Antibody Fv edits against Ciona intestinalis CHCHD7

The target is coiled-coil-helix-coiled-coil-helix domain-containing protein 7 (CHCHD7) from Ciona intestinalis.

Target sequence: MAGKKTTNYFNRDVNPCVEEQKESIACLEGNNYKKDKCNIPFANYQECVGFWKNVSRKRNQQGIQPAIPTLSEQEQIKRFLGDKLPYIALSDS

Starting Fv, numbered sequentially along each chain: VH: EVKLQQSGAELVKPGASVKLSCTASGFDIIKSYMHWVKQRPGQGLEWIGRIFAYFGIIKYDPKFQGKATITVDMYSNIAYLRLTSLTSEDTAVYYCGRKLGLILLDLWGAGTTVTVSS VL: DIELTQSPSSVPVTLGESVSISCRSSTSYDDDGGPTTVYWFLQRPGQSPQLLIYYNNARQSGVSDRFSGSGSGTDFTLRISRVEAGDFGVYYCLQPLNGLPTFGSGTKLEIK

The predicted pose of the binder on its target:
């Protein structure tokens, strides 16, 4: 059953890609769960996950804590990179 | 004009090293992934590695670990590929390319031919 | 671990014909990892590769609508309708597996 999800399990403090994940799920729901209709949203979510995983790995190697960037740090990085971010960042609103 | 300008052909001896350059015009390499691809004469394309300059995050195909070193000069807007301990297997054309947002290798340089000759 | 097999390795084609080129991946990205996707490139003789299709079926800006991509799972196809002289060269698929791109073996499209 594709039921409701509580927002408490999907926030950027633990998942930098929460909105991108929501978009991939929404695409499936809107296309009768046909995955081949959702290549772009899936790719976007995967690129988002890969990007922040690499950033976190680099920060951990450098001794920076927390390894996963804080929300403030995430916004600074996204603002600096702008349209060069390797995925399409989606707004929380 | 958005382009990637690669350095000229190299004729080098076995055992030597070479450093190839790829100059970006019309965009800032600090904010992009820069990729390198190898193509031996008459053969297919092999991905070598990439760098994301802003974070200094580098990834190589394991077969090029120890052979290739990717660096950038953000002030000059140049990406580099250094190849060491050259052998005849390194004779190839080397391409640079970029990733723009989601789109991988949307822009390529013209390639630099490296010939390793004894 | 990961292989991208293209078939045929070479295909002779008459101008005006349509042709399909196949790319098969050794891995499918299961449902938890998302679908496997491929890019398609054309390398004309003496030139650097040119991006045609990304994420299976999205056409790059400036690329003719005679090129279309399809497929899912492990099987992907590039279709070229009404082949023109500028379409001859080697076609490569590429799979961007977790930022470790892998090129296919190549398919040469040559004049019959």
């Amino acid at each position: 059953m594709a039921g409701k999800k509580t927002t408490n399990y999907f926030n950027r403090d633990v998942n930098p890609c929460v909105e991108e994940q929501k978009e991939s799920i929404a695409c499936l729901e809107g296309n009768n769960y046909k995955k081949d209709k959702c290549n772009i949203p899936f790719a976007n979510y995967q690129e988002c996950v890969g990007f922040w995983k690499n950033v976190s790995r680099k920060r951990n190697q450098q001794g920076i804590q927390p390894a996963i960037p804080t929300l403030s740090e995430q916004e600074q990085i996204k603002r600096f990179l702008g349209d060069k971010l390797p995925y399409i960042a989606l707004s929380d609103s | 004009e958005v382009k990637l300008q690669q350095s000229g052909a190299e004729l080098v001896k076995p055992g030597a090293s070479v450093k190839l350059s790829c100059t970006a015009s019309g965009f800032d390499i600090i904010k992009s992934y820069m990729h390198w691809v190898k193509q031996r004469p008459g053969q297919g394309l092999e991905w070598i590695g990439r760098i994301f300059a802003y974070f200094g995050i580098i990834k190589y195909d394991p077969k090029f670990q120890g052979k290739a070193t990717i660096t950038v000069d953000m002030y000059s807007n140049i990406a580099y590929l250094r190849l060491t301990s050259l052998t005849s297997e390194d004779t190839a054309v080397y391409y640079c390319g970029r990733k723009l947002g989601l789109i991988l290798l949307d822009l390529w340089g013209a390639g630099t031919t490296v010939t390793v000759s004894s | 671990d990961i292989e991208l097999t293209q078939s045929p390795s070479s295909v002779p084609v008459t101008l005006g014909e349509s042709v399909s080129i196949s790319c098969r991946s050794s891995t499918s990205y299961d449902d938890d990892g998302g679908p496997t996707t491929v890019y398609w490139f054309l390398q004309r003789p003496g030139q650097s590769p040119q991006l045609l299709i990304y994420y299976n079926n999205a056409r790059q800006s400036g690329v003719s609508d005679r090129f279309s991509g399809s497929g899912s799972g492990t099987d992907f196809t590039l279709r070229i309708s009404r082949v023109e002289a500028g379409d001859f060269g080697v076609y490569y698929c590429l799979q961007p597996l977790n930022g470790l791109p892998t090129f296919g073996s190549g398919t040469k499209l040559e004049i019959k």

All structures here are computed, so every effect on binding is a prediction and not a measurement.

Step 1. VH I57P with VL D31G/P35V ranks far worse than the starting design, which remains the current lead. In the lead, VH I57 in CDR-H2 lies against target N54, V55 and K58, while in CDR-L1, VL P35 meets target F42 and VL D31 has no regular partner. The variant cannot be placed reliably on the target. Proline may distort CDR-H2, but either VL edit could also contribute.

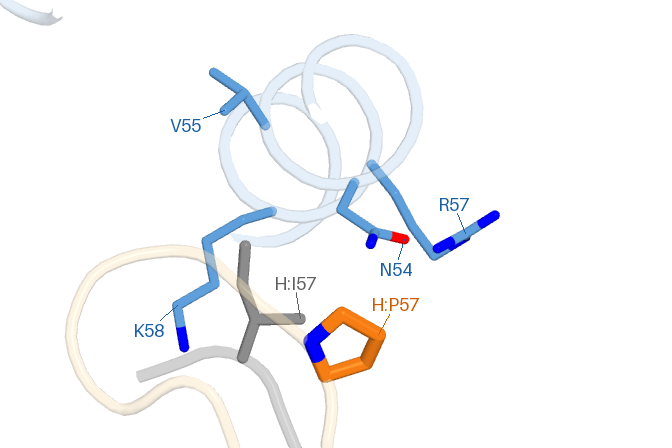
VH I57P near target N54, V55, R57 and K58, with the old side chain in gray, the new one in orange and target residues in blue. Each close-up shows one of several predicted models, with close polar atoms joined by dashes; the description keeps to bonds found in a majority of the models.

Step 2. VH F55G ranks far worse. The CDR-H2 phenylalanine covers a hydrophobic patch formed by the target's helical residues F51, V55 and I77, and without it the binding mode becomes uncertain. Glycine probably leaves the patch uncovered and may loosen the loop.

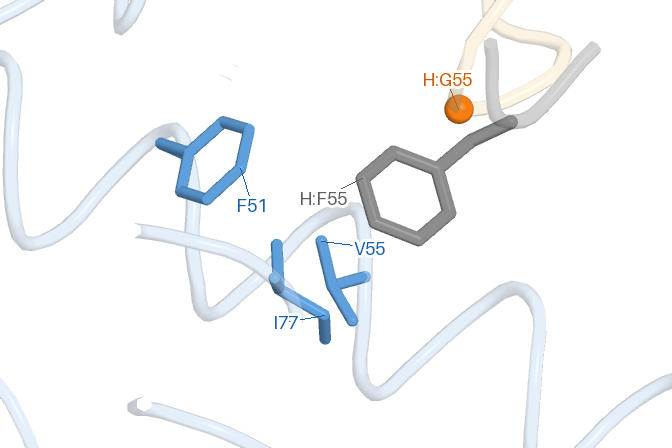
VH F55G beside target F51, V55 and I77.

Step 3. VH K31F plus VL G33S/Y55F ranks far worse, with no dependable model of the complex. In the lead, VH K31 in CDR-H1 hydrogen-bonds to the backbone of target F80 and rests against target F80, L81 and K84. VL Y55 in CDR-L2 contacts target I40 and A43 and makes a backbone hydrogen bond to target N39, while VL G33 is not steadily engaged. The phenylalanines remove an amine and a hydroxyl, but no single edit can be blamed.

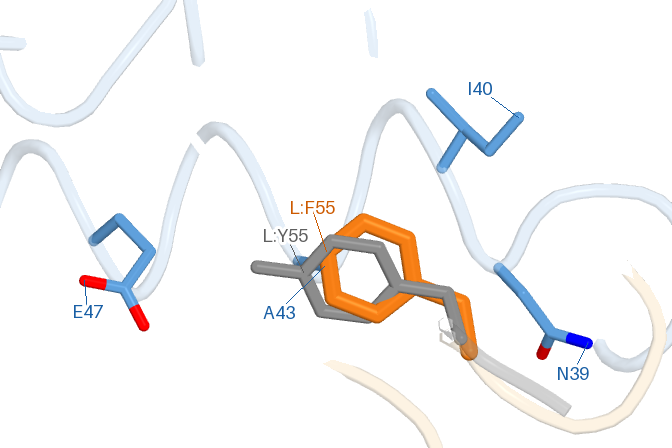
VL Y55F with target N39, I40, A43 and E47.

Step 4. On its own, VH K31T ranks worse and leaves the Fv's position in doubt. Lysine offers a long aliphatic stem with a hydrogen-bond donor at its tip. The short, branched threonine probably cannot both reach the backbone of target F80 and lie along target L81 and K84.

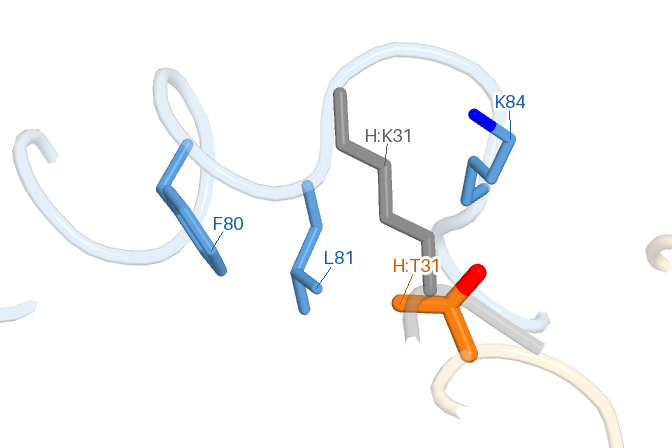
VH K31T near target F80, L81 and K84.

Step 5. VH F55W ranks worse, though by less than glycine does. No reliable complex emerges to show how the indole sits. Tryptophan keeps the aromatic character, so its extra bulk may be a poor fit among target F51, V55 and I77.

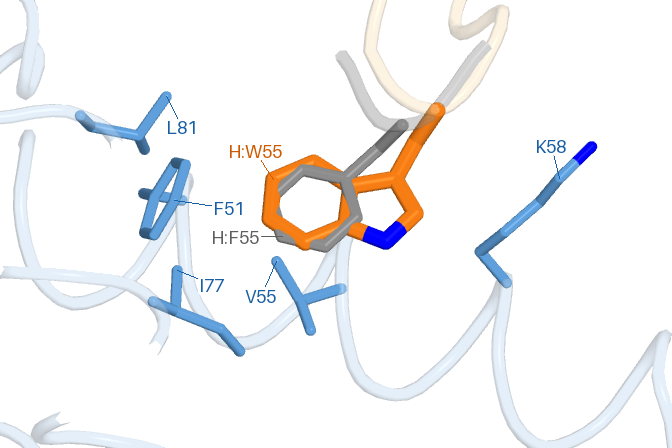
VH F55W among target F51, V55, K58, I77 and L81.

Step 6. With VH K31N, the design ranks far worse and has no well-defined placement. Asparagine can donate hydrogen bonds but, like threonine, is short and uncharged. Together the two results suggest that the site at target F80, L81 and K84 needs lysine's reach, its charge or both.

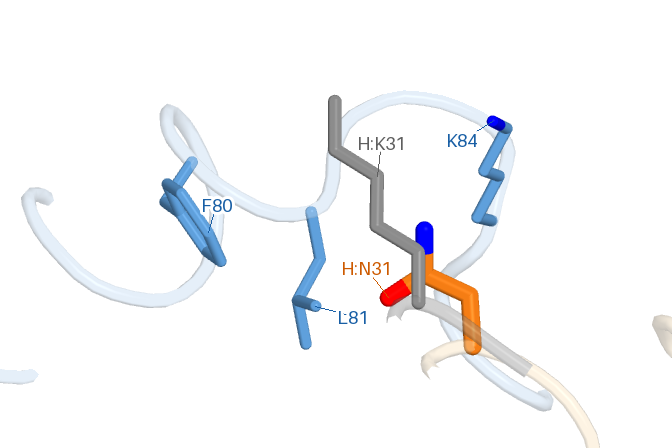
VH K31N near target F80, L81 and K84.

Step 7. VH I57P with VL P35A/Y55S ranks far worse, and its docking is uncertain. The edits alter the contacts with target N54, V55 and K58 in VH and with target F42 in VL, and serine removes the ring lying on target I40 and A43. VH I57P is shared with step 1, but so is the loss of VL P35, so the cause remains open.

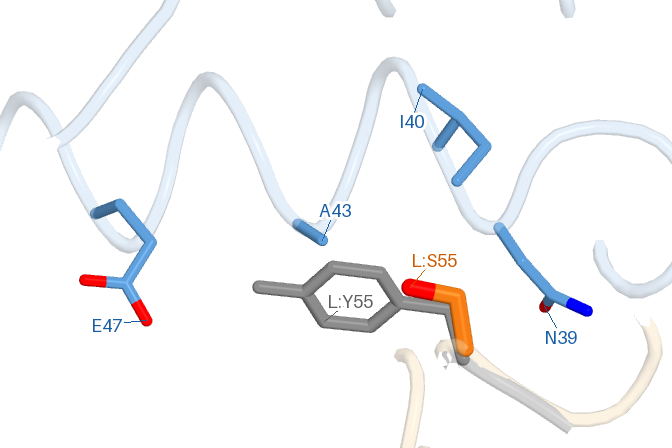
VL Y55S, with the variant laid onto the earlier design's pose, near target N39, I40, A43 and E47.

Step 8. The combination of VH F52V and VL P35V/Y54I ranks far worse, without a trustworthy binding mode. In the lead, VH F52 in CDR-H2 spans target F51 and L81, which valine may be too small to do. VL P35 meets target F42, and the framework residue VL Y54 only grazes target I40. Their separate contributions are unresolved.

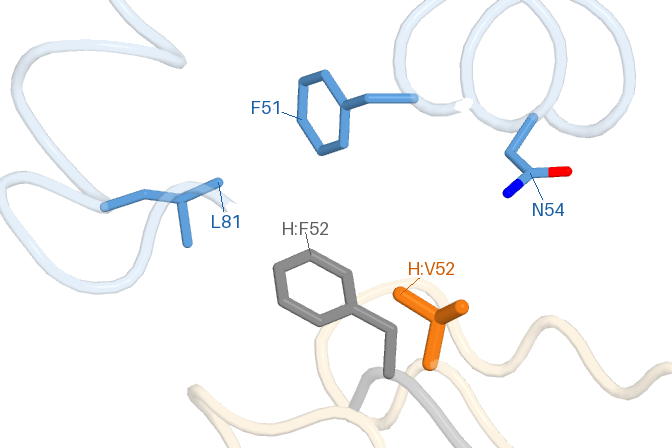
VH F52V beside target F51, N54 and L81.

Step 9. VL D30N ranks better and becomes the current lead. Neither aspartate nor asparagine at this CDR-L1 position touches the target consistently, so contacts do not explain the gain. Removing one charge from a run of three aspartates may change the shape the loop prefers.

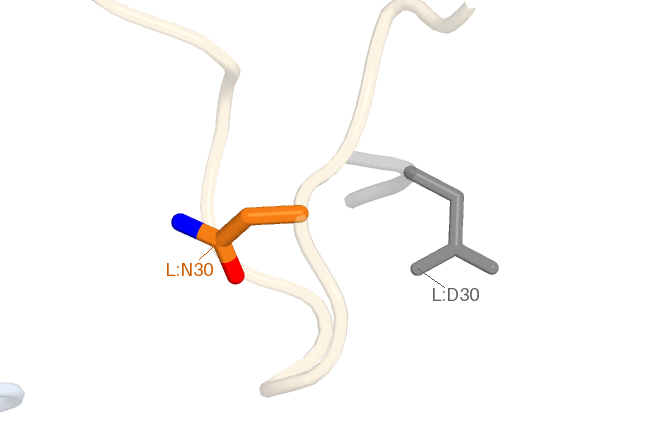
VL D30N, with the old binder laid onto the new pose and no target residue close enough to be drawn.

Step 10. VH F55L together with VL G34F/G99D ranks better, and all three edits are carried forward. Neither glycine had a lasting contact. VL F34 in CDR-L1 now lies against the target's helical residues Y45, Q46 and V49. VL D99 in CDR-L3 hydrogen-bonds to target N54 and forms a salt bridge with target R57. VH L55 keeps target F51 but gives up target V55 and I77. The new VL contacts plausibly drive the gain, although no edit is tested alone. Leucine, a medium-sized hydrophobe, appears at least tolerable at VH 55.

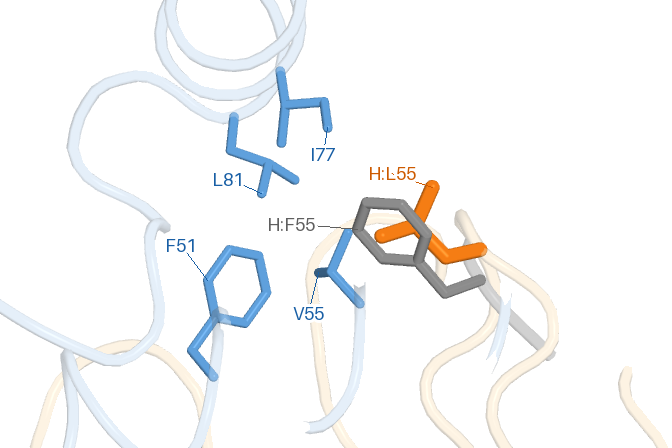
VH F55L with target F51, V55, I77 and L81.

Step 11. VH Y54T/L102E with VL Y55D ranks far worse than the current lead and yields no credible complex. In the lead, VH Y54 covers target F80 and L81, and VH L102 in CDR-H3 rests against target E47. VL Y55 hydrogen-bonds to target E47 in addition to its earlier contacts. The edits remove two aromatic rings and put two carboxylates near that glutamate, so lost packing and charge repulsion are both possible causes.

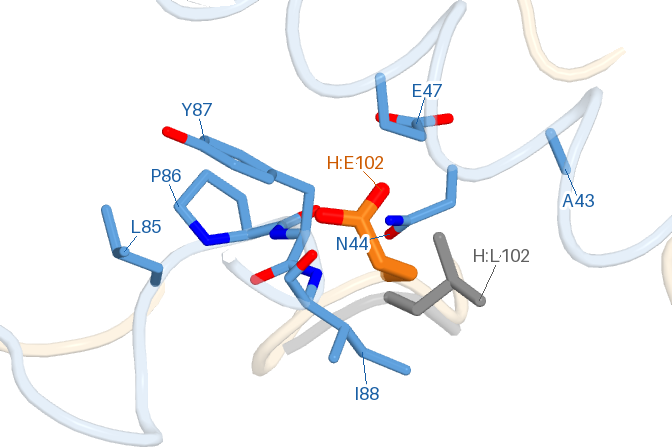
VH L102E, with the variant laid onto the earlier design's pose, near target A43, N44, E47 and L85 to I88.

Step 12. The single edit VH I57L ranks better, giving a new current lead. Leucine meets the same target residues as isoleucine, N54, V55 and K58, and the nearby VH L55 now reaches target I77. Moving the side-chain branch one carbon away from the backbone may let CDR-H2 settle more closely onto the target helices.

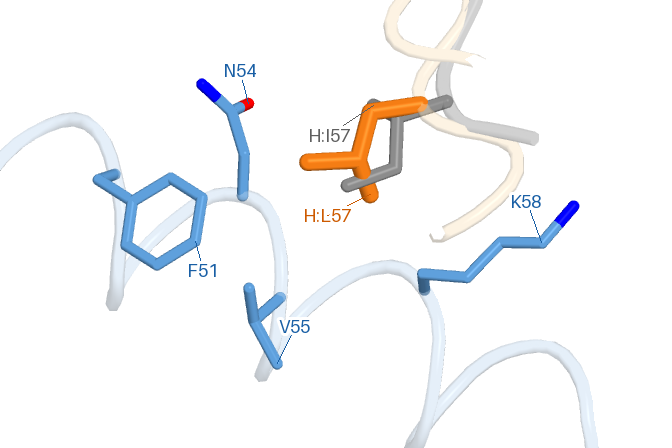
VH I57L beside target F51, N54, V55 and K58.

Step 13. VL L97Y ranks about the same and is not kept. The CDR-L3 leucine only brushes target Q46, whereas tyrosine hydrogen-bonds to target K53, and VL D32 gains a salt bridge to the same lysine. These polar contacts may do little more than replace interactions with water.

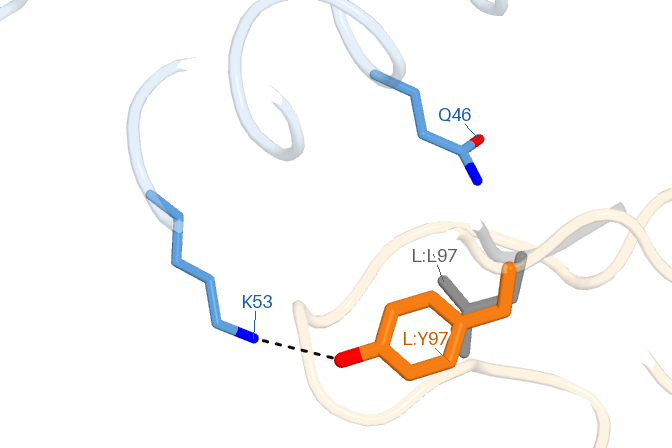
VL L97Y near target Q46 and K53.

Step 14. VH G101R with VL P35E/T37S ranks roughly level with the current lead, which stands. In CDR-H3, VH G101 only skims target K84, L85 and P86, while arginine lies against target D83 and I88 and hydrogen-bonds to the backbone of target Y87. VL P35, which by now has no regular partner, gives way to a glutamate that pairs with target K35. VL 37 stays unengaged.

Elsewhere, VH L102 gains contact with target N44, VL D32 pairs with target K53, and VL N57 hydrogen-bonds to the backbone of target D36. However, VH I30 loses target F80, VH Y54 loses target I77, and VH K99 loses its hydrogen bond to the backbone of target P86. The gains and losses may cancel.

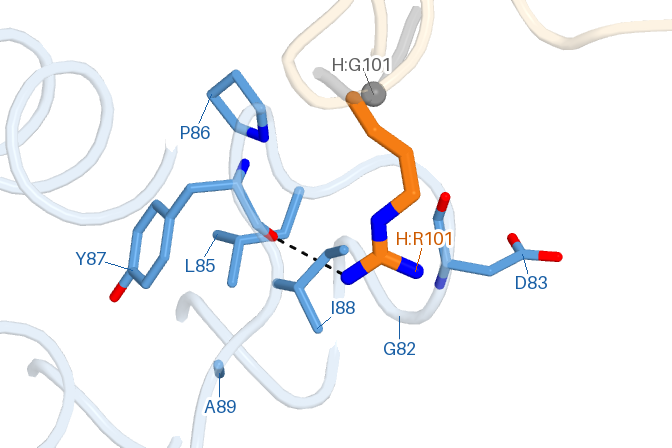
VH G101R near target G82, D83 and L85 to A89.

Step 15. VL P35E alone also ranks about the same and is not carried forward. The salt bridge to target K35 forms again, as does that between VL D32 and target K53. Such ion pairs seem to add little here. The result also shows that proline is dispensable at this position in the current lead.

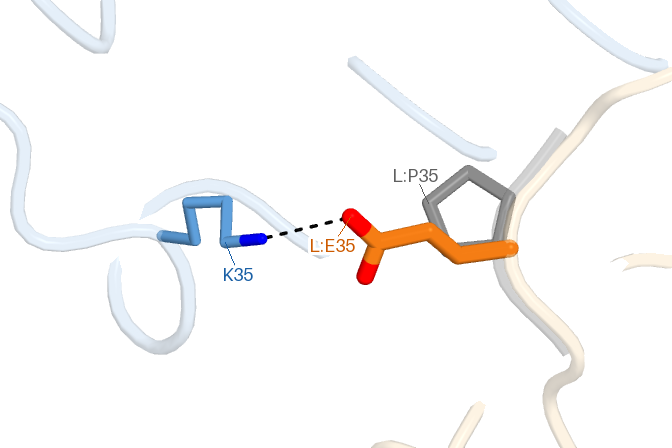
VL P35E beside target K35.

The best design overall is the lead from step 12, carrying VH F55L/I57L and VL D30N/G34F/G99D. It ranks far better than the start, and its interface is predicted with confidence.

Final Fv: VH: EVKLQQSGAELVKPGASVKLSCTASGFDIIKSYMHWVKQRPGQGLEWIGRIFAYLGLIKYDPKFQGKATITVDMYSNIAYLRLTSLTSEDTAVYYCGRKLGLILLDLWGAGTTVTVSS VL: DIELTQSPSSVPVTLGESVSISCRSSTSYNDDGFPTTVYWFLQRPGQSPQLLIYYNNARQSGVSDRFSGSGSGTDFTLRISRVEAGDFGVYYCLQPLNDLPTFGSGTKLEIK

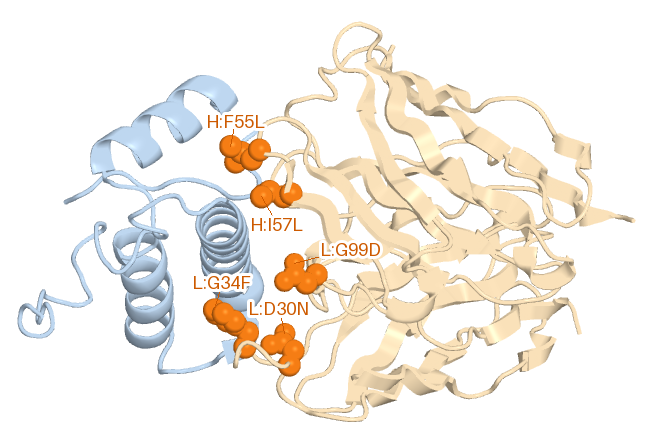
The final complex, with the target in pale blue, the binder in pale orange and the side chains that differ from the start as orange spheres.

The predictions favor hydrophobic cover of target F51, V55, I77, F80 and L81, supplied mainly by CDR-H2. The best design has aromatic rings at VH 52 and 54, a medium-sized hydrophobe at VH 55 and leucine at VH 57, where it outranks isoleucine. Lysine is preferred at VH 31, reaching the backbone of target F80. In the model, VH K99 pairs with target E47, and VH Y33, K99 and L100 hold the target loop from K84 to P86.

On VL, the predictions favor keeping Y55 against target N39, I40, A43 and E47. An aromatic residue at VL 34 for target Y45, Q46 and V49 and an acid at VL 99 for target N54 and R57 are supported as part of a combined change. Asparagine is preferred to aspartate at VL 30 despite making no steady contact.

The clearest edits to avoid are glycine or tryptophan at VH 55 and short polar residues at VH 31. Proline at VH 57, smaller residues at VH 52 or 54, and acids near target E47 are suspect, though seen only in combinations. Added polar contacts to target K35 or K53 bring no predicted benefit.